# Mutating a nanobody against translation initiation factor IF-3

The target was bacterial translation initiation factor IF-3.

Target sequence: MTKKARINESIRVPEVRLIGADGSQVGIVPTEEAISQARESGLDLVEVAPDGKPPVCKIMDYGKYMYELSKKEKRARKRQHVVHLKEIQLKPKINDHDYLIKLKRARQFLERSHKVKVTVQFRGREMAHTEVGQRLLARMKDDLQEVGVLEQGGRMEGRRLVAIFSPKT

Starting nanobody, numbered sequentially along its chain: QVQLQESGGGLVQAGGSLRLSCAASAAIFSLYRFGWYRQAPGKERAAAAAAGRGGSKYAADSVKGRFTISRDNAKNTVYLQMNSLKPEDTAVYYCAAFDVSRGGTFYWGQGTQVTVSS

Co-folded model of the target and the binder:
């Protein structure tokens, strides 16, 4: 939670525009009286519009309000996540060491909720054995299954075999 | 659920007095915080006086020393004694009950007009 409101005795103005816990518009009330009303109900006086004249305050359960606010922000952040497409290029005859380096990179991108475009680049004579690239993509699909899913399978585009992985989040 | 009915308003000359009454239909009258609010022409409704369950009393600065809130638990009635009335006290006066047992629900009367002539 990044936004904080003044509550109870931290509200130092002499009067507030009071909204009851039921949403009712009570009117202009001295701050001390508004605090007393909140306290008698086991609730808090929360300054919801500090820029008002006088500031607007509402009687509410501040702890519950902050809990529900954090849930809304979490859901809104999830919906507004920007998906970036990250690229990784492989050679058909990549050795295990270099493969693991590329795999680690792809995993990191997927864990950060990015899509990963995997390209297997062939040379002229290597086009005779494009099945090697398909085996690499199948291996990578299995190795990434915990964090990603193959969105677009291996597709030849010229001398390149291209696949796209999406995060599972 | 609480129903509130105000009475005792009317026309009075400056310097005069009035006593407002608020009859409350509440199962447990002693569980409520009561207050008198007023709305003058062209102004927002504002608190004038309040009485807490424990006997604490509040009066707004504009009426301090002149208005006295009281409650009679035996008659389920809240009073506002208004003395030394001024033309600026002219307003519709509302009785309000604050139900602490229902999370701070407010109940309102329909209001009674007080007019203070100069």
């Amino acid at each position: 939670m990044t936004k904080k409101a003044r509550i109870n005795e931290s509200i130092r103005v002499p009067e507030v525009r009071l909204i009851g816990a039921d949403g009712s518009q009570v009117g202009i009330v001295p701050t001390e009286e508004a605090i007393s009303q909140a306290r008698e109900s086991g609730l808090d006086l929360v300054e919801v519009a500090p820029d008002g004249k006088p500031p607007v305050c509402k009687i509410m359960d501040y702890g519950k309000y902050m809990y529900e606010l954090s849930k809304k922000e979490k859901r809104a952040r999830k919906r507004q996540h920007v998906v970036h497409l990250k690229e990784i290029q492989l050679k058909p005859k990549i050795n295990d060491h270099d493969y693991l380096i590329k795999l680690k990179r792809a995993r990191q991108f997927l864990e950060r909720s990015h899509k990963v475009k995997v390209t297997v680049q062939f040379r002229g004579r290597e086009m005779a054995h494009t099945e090697v690239g398909q085996r690499l993509l199948a291996r990578m699909k299995d190795d990434l299954q915990e964090v990603g899913v193959l969105e677009q399978g291996g597709r030849m585009e010229g001398r390149r075999l291209v696949a796209i992985f999406s995060p599972k989040t | 659920q609480v129903q509130l009915q105000e009475s005792g308003g009317g026309l009075v000359q400056a310097g005069g007095s009035l006593r407002l009454s608020c009859a409350a239909s509440a199962a447990i009258f002693s569980l409520y915080r009561f207050g008198w609010y007023r709305q003058a022409p062209g102004k927002e409704r504002a608190a004038a006086a309040a009485a807490g369950r424990g006997g604490s009393k509040y009066a707004a600065d504009s009426v301090k020393g002149r208005f006295t809130i009281s409650r009679d638990n035996a008659k389920n009635t809240v009073y506002l004694q208004m003395n030394s009335l001024k033309p600026e006290d002219t307003a519709v006066y509302y009785c309000a009950a604050f139900d602490v047992s229902r999370g701070g629900t407010f109940y309102w009367g329909q209001g009674t007009q007080v007019t203070v002539s100069s």

All structures and effects on binding described here came from computation, not measurement.

## Trial 1: Glutamine in place of Arg53, tyrosine in place of Gly104

The nanobody's Arg53, in CDR2, only brushed the target's Glu40, while Gly104, in CDR3, grazed the target's Ala21 and Ser41. Glutamine at 53 together with tyrosine at 104 was predicted to impair binding. The variant could not be placed reliably on the target, and neither mutation could be blamed alone. The starting design remained the current lead.

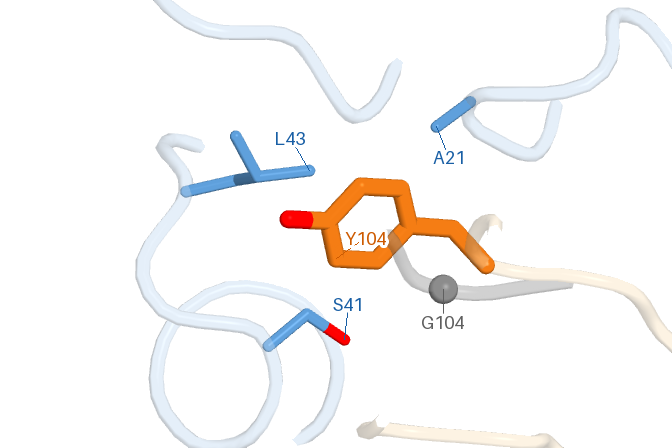
Tyrosine in place of Gly104 near Ala21, Ser41 and Leu43, with the old residue gray, the new one orange and the target's residues blue. In every panel, a dashed line is a polar contact in that particular model; the discussion ignores those that don't recur across predictions.

## Trial 2: Serine in place of Gly104, glutamate in place of Phe106

Gly104 became serine, and Phe106, also in CDR3, became glutamate. Phe106 had rested against the target's Gly20, Val26 and Gln37, with a backbone hydrogen bond to Asp22. The pair was predicted to diminish binding sharply and was dropped. No dependable binding arrangement emerged. A carboxylate may have been ill suited to a partly nonpolar patch beside acidic Asp22, although the serine could also have contributed.

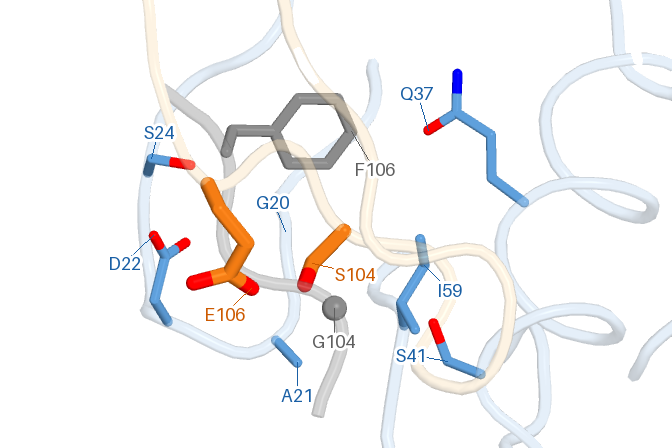
Glutamate 106 and serine 104, superimposed on the earlier pose, near the target's Gly20, Asp22, Gln37 and Ser41.

## Trial 3: Alanine in place of Thr105

Thr105 of CDR3 made only glancing contact with the target's Asp22. Alanine there was predicted to be tolerated, with no gain, so the current lead stood. It touched Asp22 just as lightly, suggesting that the threonine hydroxyl had added little.

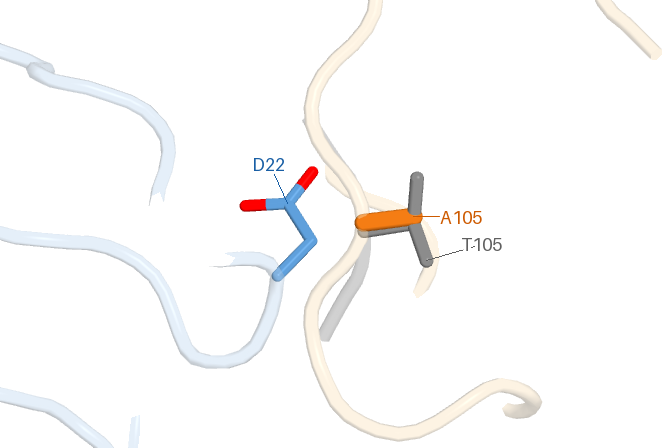
Alanine in place of Thr105, beside the target's Asp22.

## Trial 4: Aspartate in place of Arg53

Aspartate reversed the charge of Arg53, which lay just within reach of the target's Glu40. This mutation was predicted to be highly damaging and was discarded. No trustworthy complex was obtained, but repulsion was a plausible cause, since the facing target helix carried Glu32, Glu33 and Glu40.

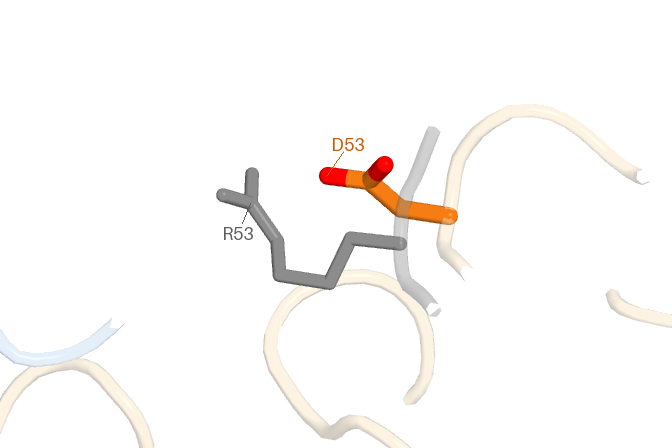
Aspartate in place of Arg53, with the variant superimposed on the earlier pose.

## Trial 5: Asparagine in place of Arg33

Arg33, in CDR1, formed salt bridges with the target's Glu33 and Glu40 and also lay against Glu40. Exchanging it for asparagine was predicted to diminish binding, so arginine stayed. The variant's position on the target was uncertain. A short, neutral amide cannot form salt bridges, and their loss probably explained the result.

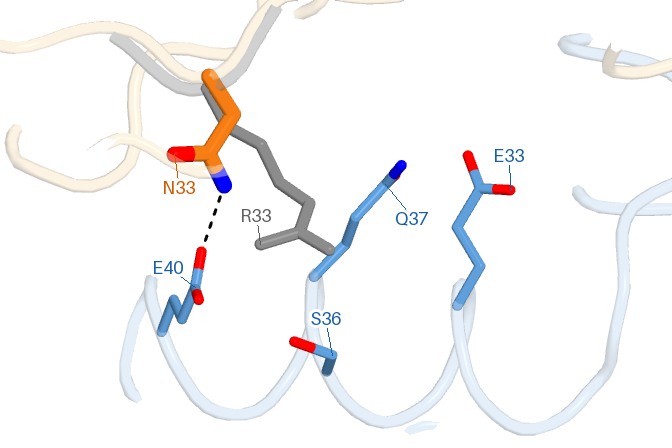
Asparagine in place of Arg33, facing the target's Glu33, Ser36, Gln37 and Glu40.

## Trial 6: Tyrosine in place of Arg33

The same arginine, paired with the target's Glu33 and Glu40, was next replaced by tyrosine. The mutation was predicted to impair binding severely and was not kept. Again there was no reliable bound arrangement. With both a small and a large neutral residue faring poorly, positive charge seemed to be what this position needed.

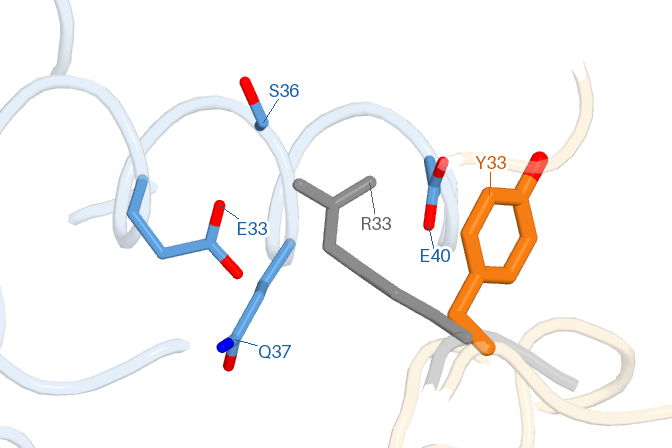
Tyrosine in place of Arg33, overlaid on the earlier pose near the target's Glu33 and Glu40.

## Trial 7: Histidine in place of Gly104, tyrosine in place of Phe106

Histidine replaced Gly104, which scarcely reached the target's Ala21 and Ser41, and tyrosine replaced Phe106, which covered the target's Gly20, Val26 and Gln37. Together they were predicted to improve binding, and the variant became the current lead.

His104 settled against the target's Ala21, Ser41 and Leu43 and hydrogen bonded to Ser41. Tyr106 stayed on Gly20 and Val26 and formed a hydrogen bond with Gln37. Rings bearing polar groups likely suited this mix of nonpolar and polar residues, though the share owed to each mutation was unknown.

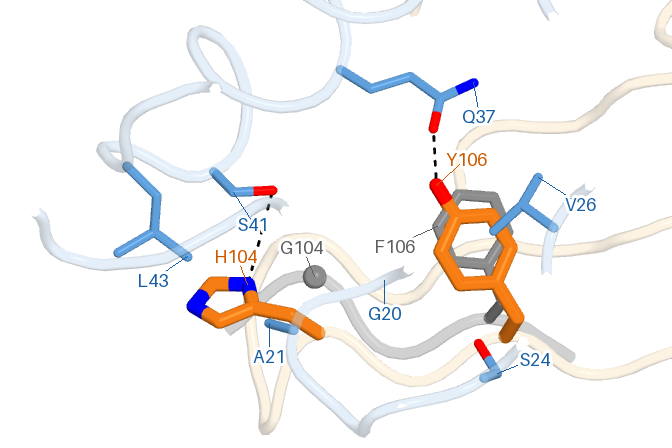
Histidine 104 and tyrosine 106 among the target's Gly20, Ala21, Val26, Gln37, Ser41 and Leu43.

## Trial 8: Arginine in place of Thr105

Between those rings, Thr105 still only skimmed the target's Asp22. Arginine in its place was predicted to boost binding greatly and joined the current lead.

Arg105 itself hardly touched Asp22, so its direct contacts did not explain the gain. Elsewhere, the nanobody's Arg53 acquired a backbone hydrogen bond with the target's Glu40, and Tyr106 came to rest on the target's Gln37. Longer-range attraction to the acidic surface, or a small adjustment of CDR3, may have been responsible.

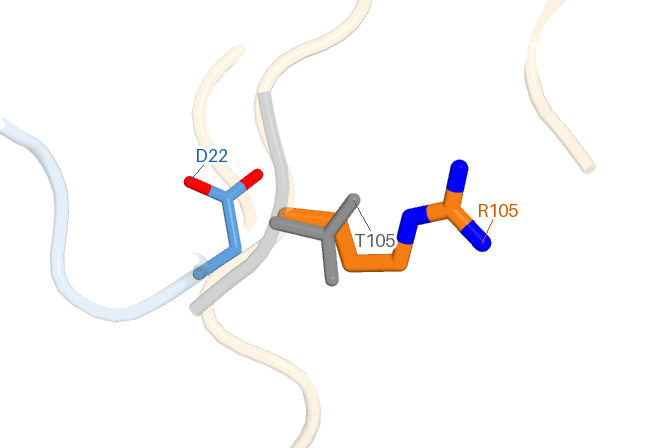
Arginine in place of Thr105, beside the target's Asp22.

## Trial 9: Valine in place of Tyr58

In the current lead, Tyr58 of CDR2 lay against the target's Pro30, Glu32 and Glu33, where a strand led into the helix. Valine there was predicted to be advantageous and was carried forward. It touched the same residues, while the nanobody's framework Tyr37 gained contact with the target's Val29. The compact side chain perhaps let the neighboring surfaces fit more closely.

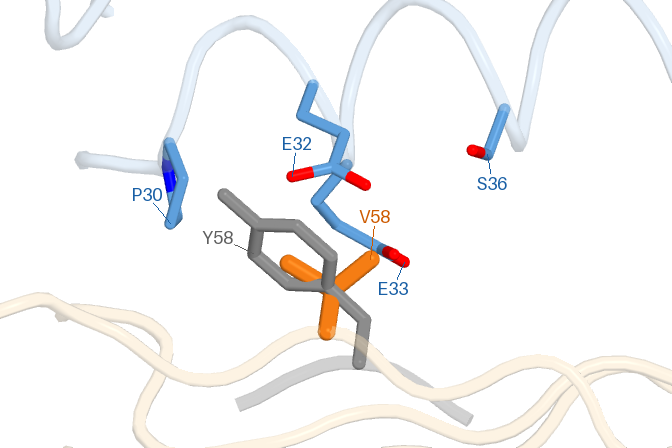
Valine in place of Tyr58, by the target's Pro30, Glu32, Glu33 and Ser36.

## Trial 10: Isoleucine in place of His104

His104, seated on the target's Ala21, Ser41 and Leu43, was changed to isoleucine. This was predicted to be very damaging, and histidine was retained.

Isoleucine met the target's Gln37, Ser41 and Ile59, leaving Ala21 and Leu43. The nanobody also lost the packing of Arg33 on the target's Gln37 and of Tyr37 on its Val29. A branched, purely nonpolar side chain apparently could not reproduce the fit of the flat, polar imidazole.

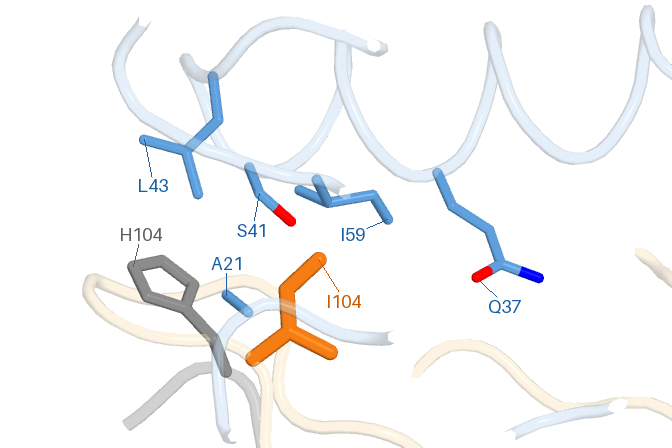
Isoleucine in place of His104, among the target's Ala21, Gln37, Ser41, Leu43 and Ile59.

## Trial 11: Leucine in place of Phe98

Phe98, in CDR3, leaned on the target's Gln37. Leucine was predicted to leave binding essentially unchanged and was not adopted. It preserved that contact, while the nanobody's Glu44 and His104 gained packing against the target's Arg17 and Ile59, respectively. Nonpolar bulk seemed sufficient here, even without a ring.

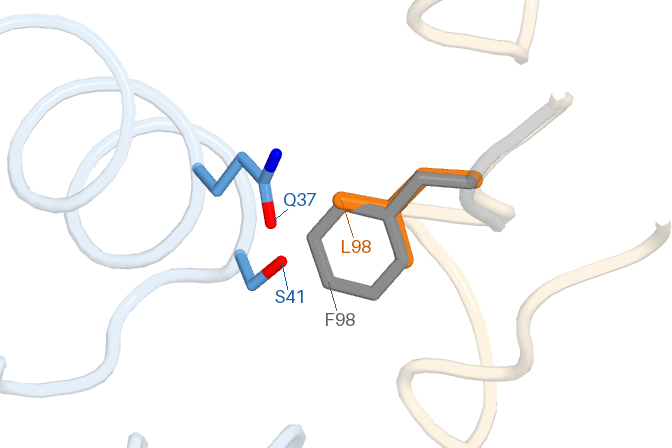
Leucine in place of Phe98, near the target's Gln37 and Ser41.

## Trial 12: Proline in place of Val58, phenylalanine in place of Tyr106

Proline replaced Val58, which touched the target's Pro30, Glu32 and Glu33. Phenylalanine returned in place of Tyr106, removing the hydroxyl from a residue that hydrogen bonded to the target's Gln37. The combination was predicted to diminish binding greatly and was set aside.

The nanobody shifted on the target. Pro58 had no lasting contact, Phe106 moved to the target's Met66 and Tyr67, and framework Tyr37 left the target's Val29. Since phenylalanine had fitted the original site before, backbone strain from proline was the likelier cause, though it was not tested alone.

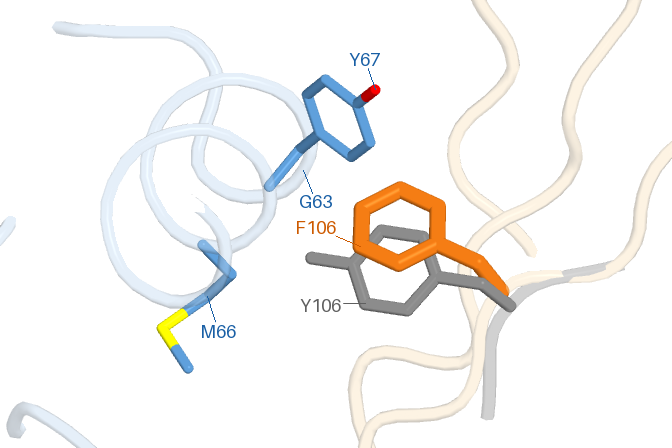
Phenylalanine in place of Tyr106 near the target's Gly63, Met66 and Tyr67, with the old binder overlaid on the new pose.

## Trial 13: Glutamate in place of Val100, leucine in place of His104

Val100 of CDR3, which rested on the target's Glu40, became glutamate, and His104, on the target's Ala21, Ser41 and Leu43, became leucine. These mutations were predicted to impair binding heavily, leaving the current lead in place.

Glu100 lay against Glu40 and Ser41, and Leu104 kept only Ala21, although the nanobody's Arg33 gained a hydrogen bond to the target's Ser36. Adjacent negative charges and the loss of histidine's fit may both have been costly.

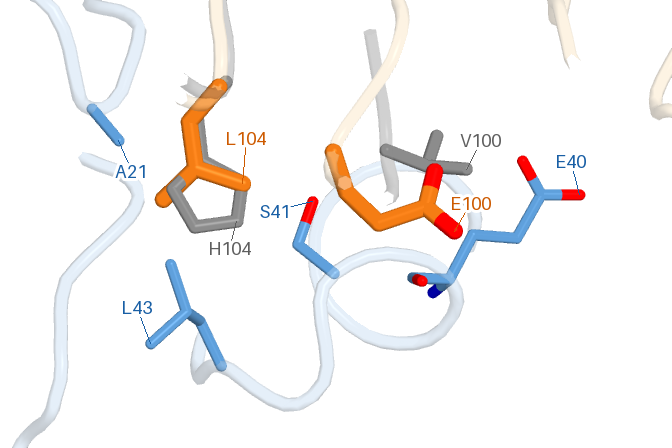
Glutamate 100 and leucine 104 with the target's Ala21, Glu40, Ser41 and Leu43.

## Trial 14: Glycine in place of Ser56, glutamine in place of Tyr106

Glycine replaced Ser56, a CDR2 residue that grazed the target's Glu40. Glutamine replaced Tyr106, which covered the target's Gly20, Val26 and Gln37 and hydrogen bonded with Asp22 and Gln37. The pair was predicted to be tolerated without benefit, and neither was kept.

Gly56 made no persistent contact, while Gln106 hydrogen bonded to the side chain and backbone of the target's Ser24. His104 gave up the target's Ala21 and Leu43 for a hydrogen bond to Gln37, and Phe98 and Val100 reached the target's Val26 and Ser41, respectively. These new interactions may have offset the missing ring.

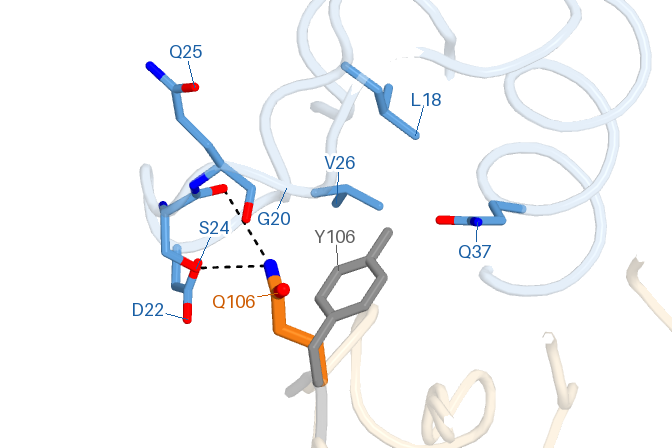
Glutamine in place of Tyr106, near the target's Gly20, Asp22, Ser24, Val26 and Gln37.

## Trial 15: Histidine in place of Tyr106

Tyr106, spanning the target's Gly20, Val26 and Gln37, was now mutated alone. Histidine was predicted to diminish binding, so tyrosine remained. His106 held no stable contact with the target. Its smaller ring probably matched neither tyrosine's reach nor glutamine's flexibility in finding hydrogen bonds.

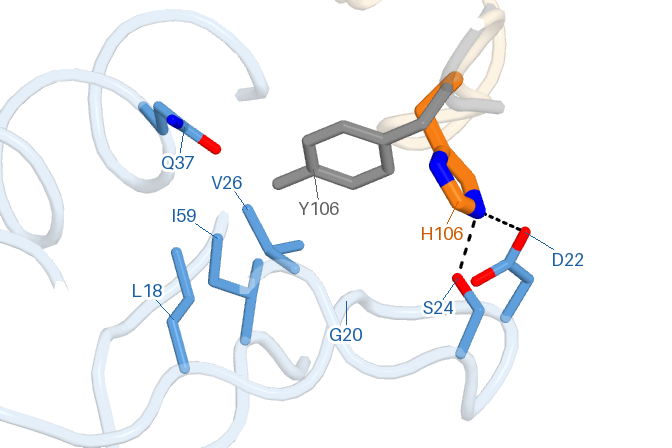
Histidine in place of Tyr106, with the target's Gly20, Ser24, Val26 and Gln37.

## Trial 16: Glycine in place of Arg53, proline in place of Val100

Arg53 and Val100 both met the target's Glu40, the former only faintly. Glycine at 53 with proline at 100 was predicted to be severely damaging, and the current lead was unchanged. The complex could not be modelled with confidence. Glycine loosens a backbone and proline restricts it, so either could have altered the shape of its loop.

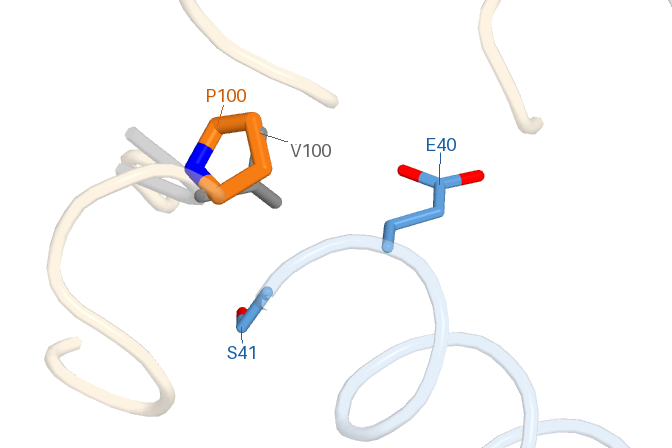
Proline in place of Val100, superimposed on the earlier pose beside the target's Glu40 and Ser41.

## Trial 17: Threonine in place of Arg53

Arg53, still at the fringe of the target's Glu40, was exchanged for threonine. The mutation was predicted to be neutral for binding and was not carried forward. Thr53 made a backbone hydrogen bond with Glu40, and Phe98 gained contact with the target's Ser41. Positive charge thus appeared dispensable at 53, and the earlier aspartate had more likely suffered from its negative charge.

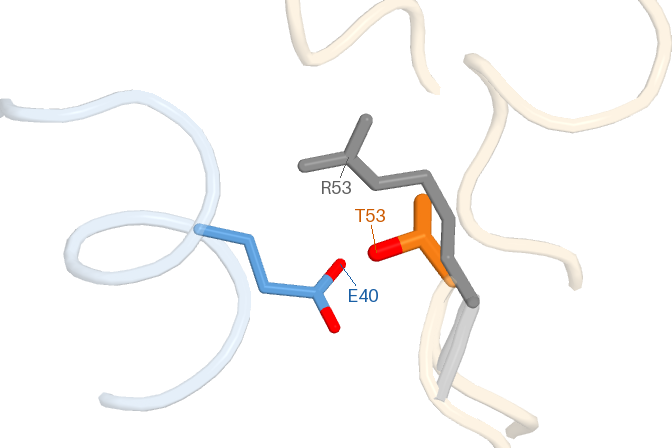
Threonine in place of Arg53, next to the target's Glu40.

## Trial 18: Arginine in place of Gly52

Gly52, in CDR2, had only marginal contact with the target's Glu40. Placing arginine there was predicted to impair binding, and glycine was kept.

Arg52 nevertheless lay against the target's Glu32 and Ser36 and formed a salt bridge with Glu32, while the nanobody's Arg33 gained packing and a hydrogen bond with Ser36. These contacts did not account for the loss. Possibly the loop needed glycine's small size or backbone freedom.

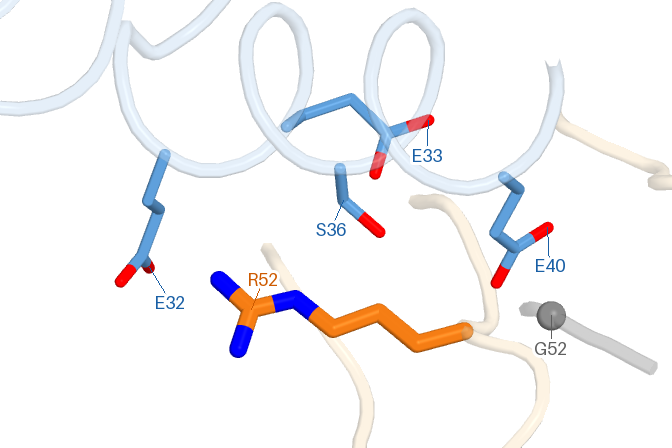
Arginine in place of Gly52, facing the target's Glu32, Glu33, Ser36 and Glu40.

## The final design

The best design was the one reached in trial 9. It carried valine in place of Tyr58, histidine in place of Gly104, arginine in place of Thr105 and tyrosine in place of Phe106. Together, these mutations were predicted to improve binding greatly over the starting nanobody.

Final sequence: QVQLQESGGGLVQAGGSLRLSCAASAAIFSLYRFGWYRQAPGKERAAAAAAGRGGSKVAADSVKGRFTISRDNAKNTVYLQMNSLKPEDTAVYYCAAFDVSRGHRYYWGQGTQVTVSS

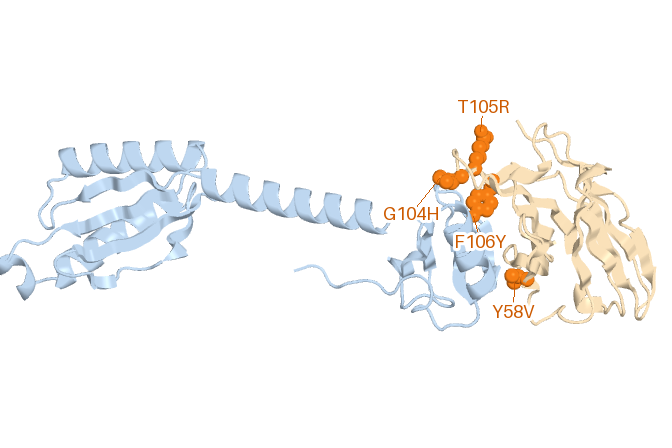
The whole final complex, with IF-3 pale blue, the nanobody pale orange and the side chains that differ from the start as orange spheres.

## What IF-3 wanted from a binder

The predictions favored a binder that engaged both the target's strand from Val26 to Pro30 and its acidic helix. Along the strand, the nanobody's Arg45 and Ala47 made backbone hydrogen bonds with Ile28, and its Tyr37 and Trp108 covered Val26. Nearby, its Glu44 formed a salt bridge with the target's Arg17. These framework positions were never varied, so their side-chain preferences remained untested.

Against the helix, the predictions favored arginine at 33 to pair with the target's Glu33 and Glu40, compact valine at 58, and either phenylalanine or leucine at 98, with Val100 resting on Glu40. Further along CDR3, they favored histidine at 104 between the target's Ala21, Ser41 and Leu43, and arginine at 105 despite its scant direct contact. Tyrosine at 106 supplied both packing and hydrogen bonding, although glutamine was tolerated alongside glycine at 56.

The predictions argued against neutral replacements for Arg33, aspartate at 53, arginine at 52, isoleucine at 104 and histidine at 106. Glutamate at 100 or 106 and proline at 58 or 100 also looked unfavorable, but were seen only alongside other mutations. Overall, they favored keeping added negative charge away from this acidic surface, and adding positive charge only where the loop could accommodate it.